# Side-chain substitutions in a minibinder against a protein-tyrosine-phosphatase

The target was a protein-tyrosine-phosphatase from Alphaproteobacteria, possibly a single domain of a larger protein.

Target sequence: MKRILFVCLGNICRSPAAEAVFAARAAVAGLRVMVDSAGTGDWHIGDPPYPPMIRAAAARGYDLSALRARQVAAADFDAFDLILAMDRKNLTALDRLRPTGSLTPVRLFLDGIEGMAQNEVPDPYYTRDFAESLDLIEAATDALIERISRVG

Starting sequence of the 90-residue minibinder: GLSEEEKEELRLRAIRAAARKLEGVDPELSEVAREMASLSAPELAAYFRGLIEEEPELWKRAIRVLRERSSDREFHMFMESVLKIMERYP

Structure prediction before any mutation:
């Protein structure tokens, strides 16, 4: 069972959505995974996901409402097999947090997806475009599930 | 605690600081920077609302540049300031 952590800045929009979308689509594909999400910032610890993001995800059949924000920790490098960052600032923060000797893969969630112009998931808390971020999250989820399923 | 006037002053400072990070990137973002540097709080609320609703690609490009040029804490403070000013002046 592959253990995957999704990481963004606040853990209230992008990464909780990625957690819920990936879990739902992996279940449909018959892929056994353990997923979680966390933020590089500390402003929202304990908060539910941002209500407009909850609504946008719910309109597509994903329930984020029970999720609560937490900050990513050094222990996460041992707890997960793959850590996926939403943008390069998240990636830089994860590199700084990495424990000495950890080899856990840390990559951009959108990296290497054929035909995708974006390398980062925009933060809809600030862009106010929740549909754009969800579209990217769904596309990256499908690509990753396909990749894991082929190796598997 | 800070008064509402003191909170608004801090929010304006955060917005003015962000404006300096947009200056000189290109003509459109330089205009955004000038507005962010000079408008009052009620005028900023209307201005940001207009960008988000009517020029969303310019808004998103400004956000991307600010994200690249700011620490996580600076970026968070700027965006909270924008959202709070917009809430105060609907």
């Amino acid at each position: 069972m592959k253990r995957i952590l999704f990481v963004c800045l606040g853990n209230i929009c992008r990464s909780p959505a990625a957690e819920a979308v990936f879990a739902a689509r992996a279940a449909v594909a018959g892929l056994r995974v353990m997923v979680d999400s966390a933020g590089t910032g500390d402003w929202h610890i304990g908060d539910p996901p941002y209500p407009p993001m909850i609504r946008a995800a719910a309109a597509r059949g994903y329930d984020l409402s029970a999720l609560r924000a937490r900050q990513v920790a050094a222990a996460d490098f041992d707890a997960f097999d793959l850590i996926l960052a939403m943008d390069r600032k998240n990636l830089t923060a994860l590199d700084r947090l990495r424990p000495t000797g950890s080899l856990t893969p840390v990559r951009l969630f959108l990296d290497g997806i054929e035909g995708m112009a974006q390398n980062e998931v925009p933060d809809p808390y600030y862009t106010r475009d929740f549909a754009e971020s969800l579209d990217l999250i769904e596309a990256a989820t499908d690509a990753l599930i396909e990749r894991i399923s082929r190796v598997g | 605690g800070l008064s509402e006037e003191e909170k608004e002053e801090l929010r304006l400072r955060a917005i003015r600081a962000a404006a300096r990070k947009l200056e000189g990137v290109d003509p459109e973002l330089s205009e955004v920077a000038r507005e962010m540097a000079s408008l009052s709080a009620p005028e900023l609320a209307a201005y940001f609302r207009g960008l988000i609703e009517e020029e969303p690609e310019l808004w998103k490009r400004a956000i991307r540049v600010l994200r690249e040029r700011s620490s996580d804490r600076e970026f968070h403070m700027f965006m909270e300031s924008v959202l709070k000013i917009m809430e105060r002046y609907p």

The site centred on a helical stretch of the target bearing Y125, Y126 and T127, followed by the charged R128, D129 and E132. The target also offered nonpolar surface at loop residues L9 and W43, and a patch of mixed charge formed by R14, D87 and K89.

The binder approached mainly through helix 4, helix 5 and the loop between them. Each variant was built on the best design so far, the incumbent, and compared with it. All structures and binding outcomes here came from computation, with no experiment behind them.

## R67Y

The R67Y variant ranked better than the starting design and became the incumbent. On binder helix 4, arginine had formed a salt bridge with target D87, but had also placed positive charge near target R14 and K89. Tyrosine hydrogen-bonded to D87, rested against D87 and K89, and made a backbone hydrogen bond to K89. Binder D72 also gained a salt bridge with that lysine. Relief of repulsion and a closer fit probably both contributed.

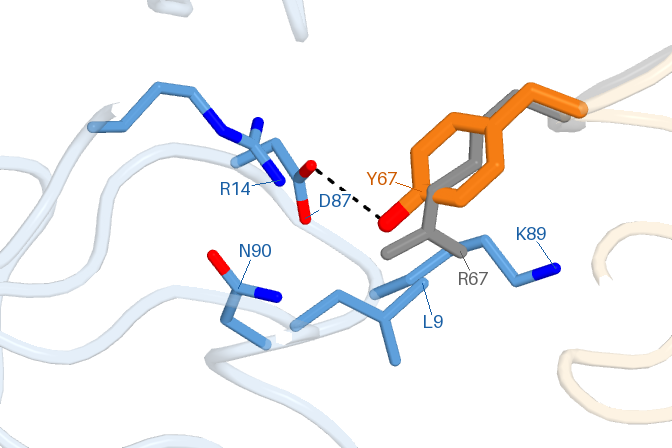
R67Y near target R14, D87 and K89, with the old side chain gray, the new one orange and target residues blue. Only one of the repeated predictions is pictured each time, with dashes for its possible hydrogen bonds; the text goes by what most predictions agree on, which may be fewer bonds.

## I52E, D72W and R73E

Computed binding went down sharply with I52E, D72W and R73E, so the incumbent stayed. I52 on binder helix 3 had lain against target R128, while D72 in the binder loop had met target L9 and K89. R73 on binder helix 5 had only grazed target D42 and W43. The variant could not be placed reliably, leaving no new contacts to explain the loss.

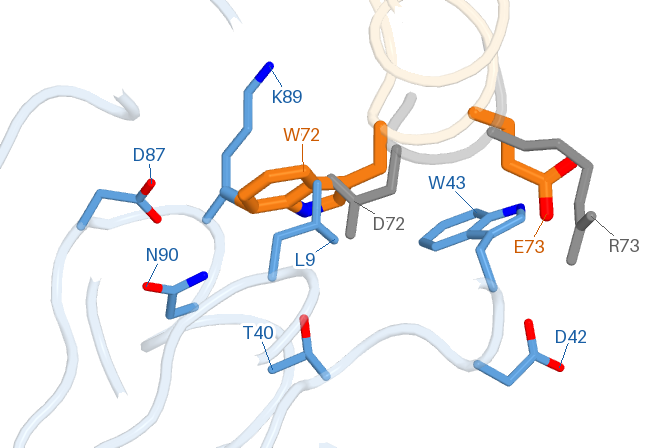
D72W and R73E beside target L9, D42, W43 and K89.

## D72W, M79F and E80M

Together, D72W, M79F and E80M were expected to reduce affinity and were dropped. Binder W72 touched target L9 and W43 but gave up the salt bridge to K89. On binder helix 5, F79 reached target Y125 as well as Y126, whereas M80 lost glutamate's hydrogen bond to Y125. Binder H76 and L83 also parted from target W43 and Y125, respectively. The added bulk may have displaced its neighbours.

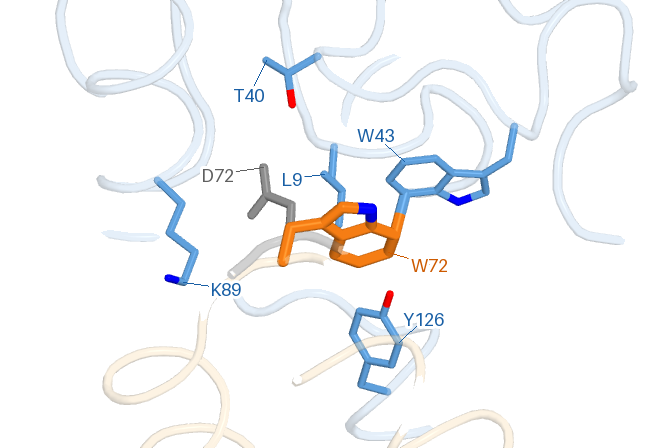
D72W among target L9, W43 and K89.

## D72L, F75A and L83D

The variant carrying D72L, F75A and L83D ranked worse and was set aside. Binder L72 kept contact with target L9 but could not pair with K89, and A75 on helix 5 offered target Y126 a much smaller side chain. Binder D83 traded contact with target Y125 for a hydrogen bond to Y50 and a salt bridge with R128. Among other shifts, binder E80 lost its hydrogen bond to Y125. The new interactions apparently did not repay the losses.

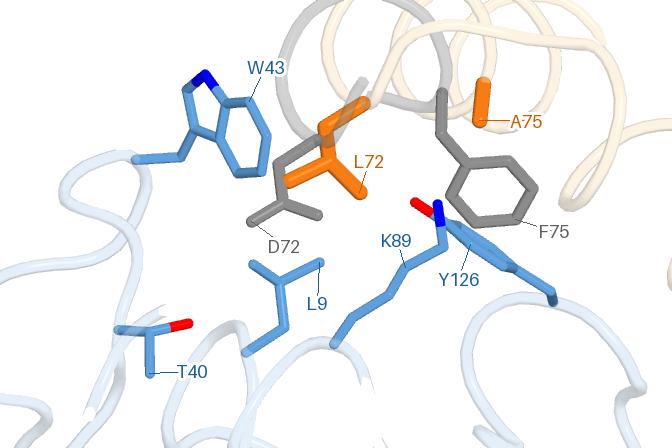
D72L and F75A with target L9, K89 and Y126.

## Y67K

Y67K was expected to hurt, and tyrosine was retained. The ring had engaged target D87 and K89, whereas the lysine variant yielded no dependable model of the complex. Returning positive charge to the neighbourhood of target R14 and K89 was a plausible cause, consistent with arginine's poorer showing.

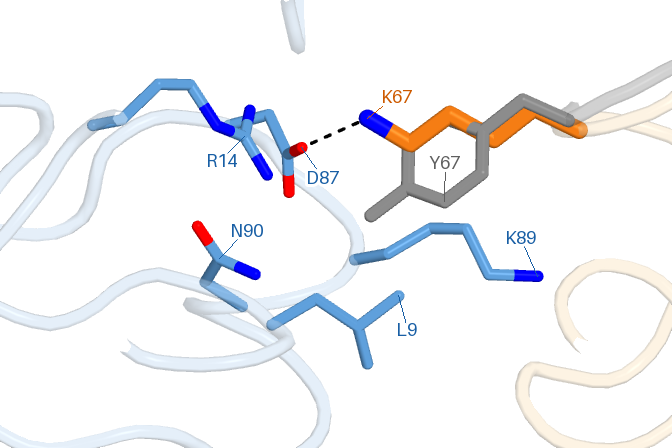
Y67K near target R14, D87 and K89.

## K60H, Y67E and F75L

With K60H, Y67E and F75L, computed binding went up, and all three entered the incumbent. H60 on binder helix 4 still touched target T127 and D129 but lost lysine's salt bridges to D129 and E132. Binder E67 kept only the backbone hydrogen bond to target K89, and L75 stayed against target Y126.

The gains lay on binder helix 5, where H76 reached target Y125 and M79 reached target Y125 and R128. The smaller leucine may have let that helix settle closer, but no substitution here was tested alone.

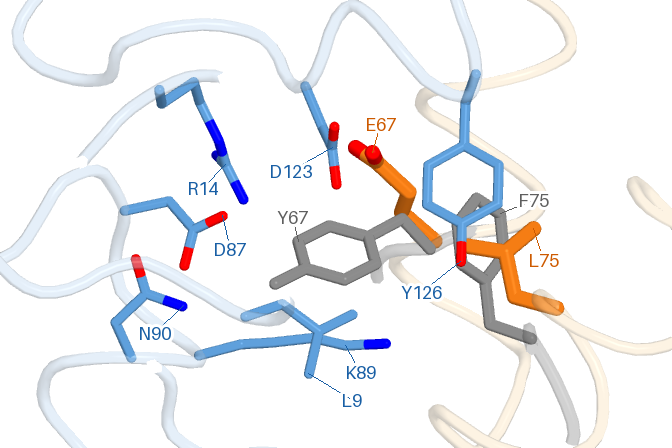
Y67E and F75L alongside target R14, D87, K89 and Y126.

## D72P

D72P ranked worse and was not kept. In the binder loop, aspartate had touched target L9 and W43 and paired with K89, while proline retained only W43. Binder M79 also lost target R128, although E67 gained contact with target K89. The missing charge pair was a likely cost, and proline's restricted backbone may have added to it.

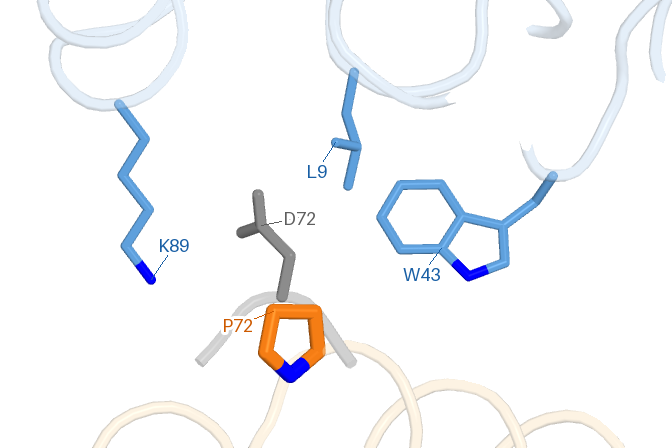
D72P with target L9, W43 and K89.

## E67Y and H76M

The pairing of E67Y and H76M was expected to enhance affinity and was carried forward. Binder Y67 recovered its hydrogen bond to target D87 and lay against D87, K89 and Y126. On binder helix 5, M76 touched target Y125 in this model, where histidine had touched W43 too. The richer contacts suggested tyrosine as a contributor, but its share could not be separated from methionine's.

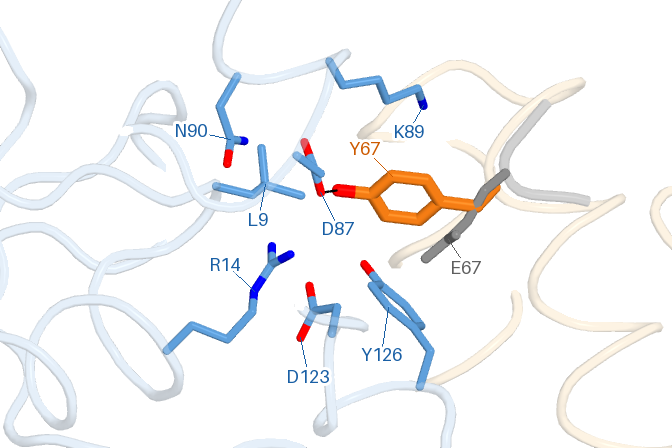
E67Y amid target D87, K89 and Y126.

## M79I

M79I ranked far worse, leaving the incumbent unchanged. The binder's methionine had spanned target Y125, Y126 and R128, whereas isoleucine reached only the tyrosines. Both side chains are hydrophobic, but isoleucine is shorter and branches next to the backbone. Reach and flexibility therefore seemed to matter at this part of helix 5.

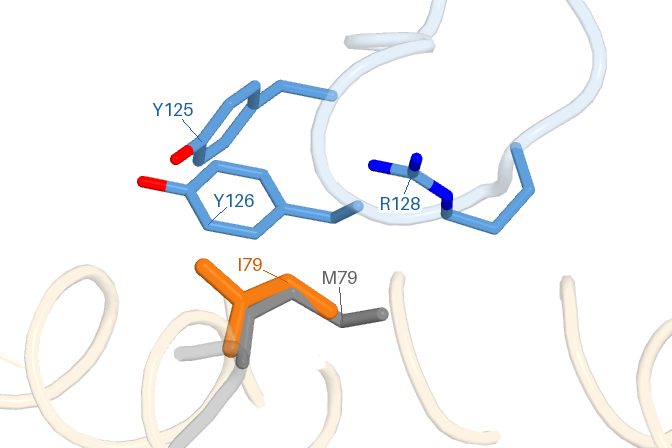
M79I beside target Y125, Y126 and R128.

## H60K

Computed binding went up with H60K, which gave a new incumbent. The binder's restored lysine kept the contacts with target T127 and D129 and regained salt bridges to D129 and E132. A long, positive side chain probably suited these acids better than a mostly neutral histidine. The earlier K60H may thus have been a cost hidden within a favorable combination.

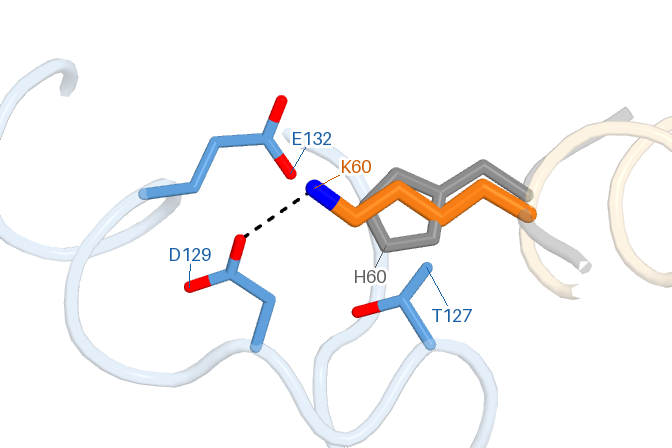
H60K facing target T127, D129 and E132.

## K60A, Y67L and L83A

Combining K60A, Y67L and L83A was expected to reduce affinity greatly, and the variant was discarded. It removed the binder's charge opposite target D129 and E132, its hydroxyl at target D87, and most of a side chain that had met target Y125 and R128. No trustworthy bound arrangement emerged, and the loss could not be divided among the substitutions.

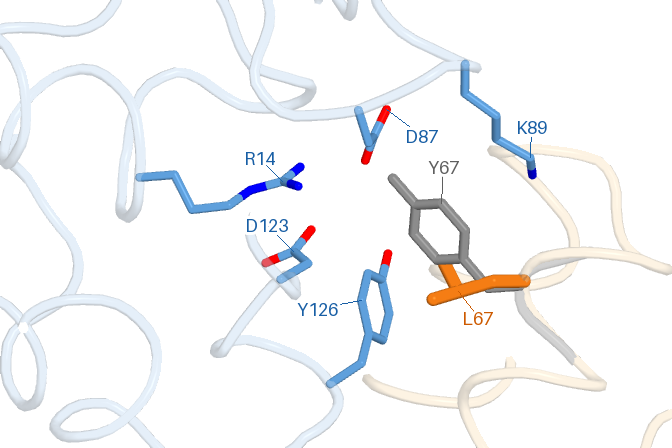
Y67L laid onto the earlier design's pose, near target D87, K89 and Y126.

## I63V

I63V left computed binding about the same, and isoleucine stayed. Either residue on binder helix 4 contacted target Y126, suggesting that isoleucine's extra carbon added little.

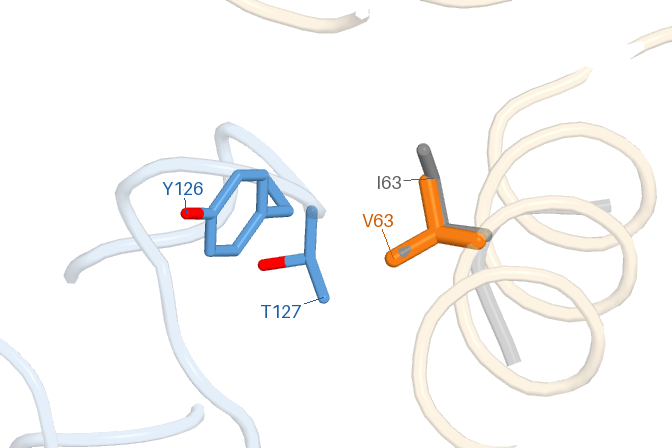
I63V next to target Y126 and T127.

## W59L, L75I and M79W

The W59L, L75I and M79W variant ranked far worse and was dropped. W59 on binder helix 4 had hydrogen-bonded to the backbone of target Y126 and leaned on T127. Leucine, lacking the ring NH, merely brushed that stretch. Binder I75 still met Y126, and W79 kept methionine's partners while adding a hydrogen bond to the backbone of target Y125. Losing W59 was the most visible cost, though the other substitutions may also have hurt.

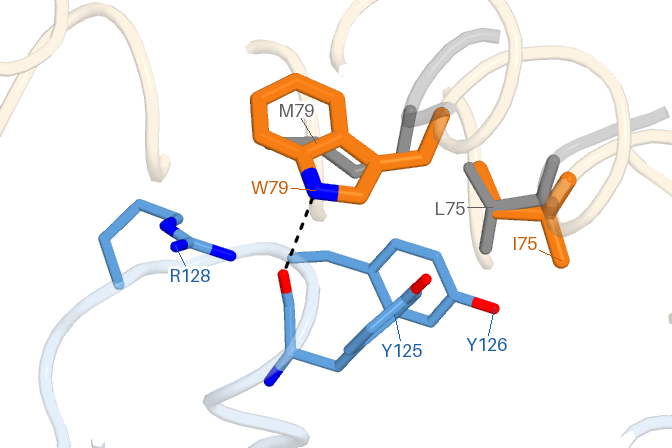
M79W and L75I against target Y125, Y126 and R128.

## K60R

K60R sent computed binding down steeply, so lysine remained. The binder's arginine still formed salt bridges with target D129 and E132, but lost lysine's close fit against T127 and D129. Its broad, flat tip may have suited the space poorly, although the contacts only partly explained so large a drop.

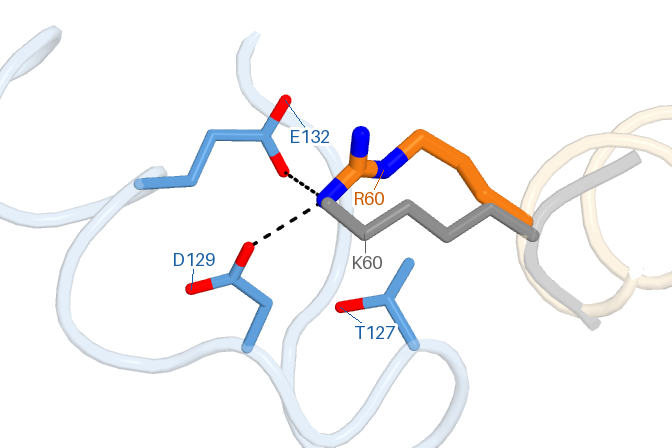
K60R opposite target T127, D129 and E132.

## D72P and L75I

D72P with L75I was expected to hurt, and neither was adopted. Proline in the binder loop again kept target W43 while losing L9 and the salt bridge to K89. Binder I75 touched target Y126 as leucine had. The result matched the direction of D72P alone and said little about isoleucine.

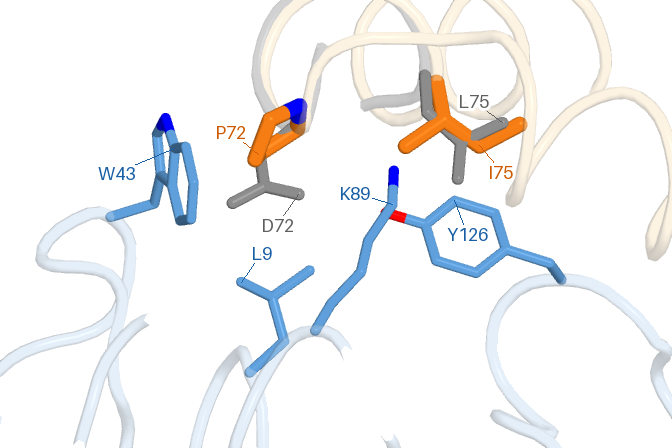
D72P and L75I with target L9, W43, K89 and Y126.

## Y67H, M76H and L83F

The variant with Y67H, M76H and L83F ranked about level with the incumbent, which was retained. Binder H67 held on to target K89 but lost D87 and Y126. Binder H76 touched target W43, as M76 did in this incumbent, and F83 kept leucine's contacts with target Y125 and R128. The substitutions may each have been tolerated, or their effects may have cancelled.

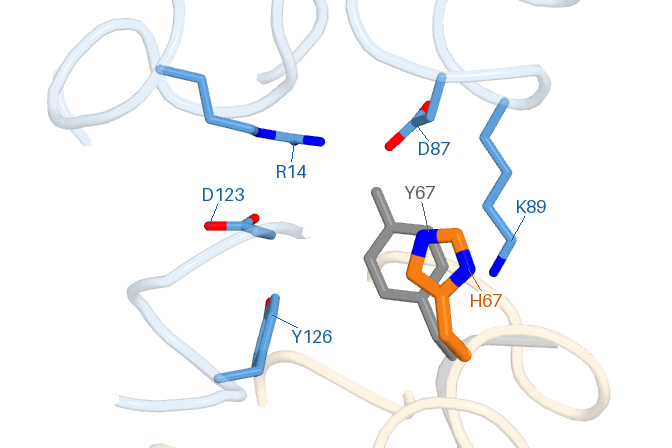
Y67H near target D87, K89 and Y126.

## The resulting design

The best design overall was the incumbent established by H60K. It differed from the start by R67Y, F75L and H76M, ranked far better than it, and had a confidently predicted interface.

Final sequence: GLSEEEKEELRLRAIRAAARKLEGVDPELSEVAREMASLSAPELAAYFRGLIEEEPELWKRAIRVLYERSSDRELMMFMESVLKIMERYP

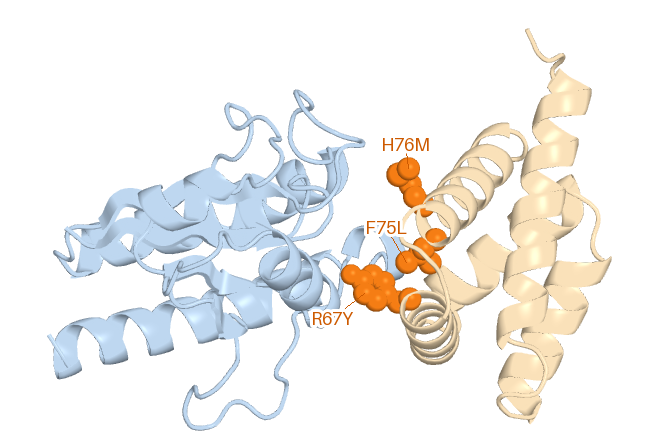
The whole final complex, with the target pale blue, the binder pale orange and side chains that differ from the start as orange spheres.

## What this target wanted from a binder

The predictions favored a hydrophobic surface fitted around target Y125, Y126 and R128, supplied by binder I52, I63, L75, M79 and L83, with M76 against target W43. Flexible methionine was strongly preferred to isoleucine at binder position 79, while position 63 tolerated valine. Binder W59 added a hydrogen bond to the target backbone and appeared worth keeping, though it was never changed alone.

Around that core, the predictions favored specific polar partners: binder K60 for target D129 and E132, binder Y67 for target D87 and K89, and binder D72 for target K89. They argued against positive charge at position 67 and against replacing D72, since every variant lacking it ranked worse. They also warned against assuming that similar side chains were interchangeable, because K60R preserved charge and M79I preserved hydrophobicity, yet each was expected to reduce affinity greatly.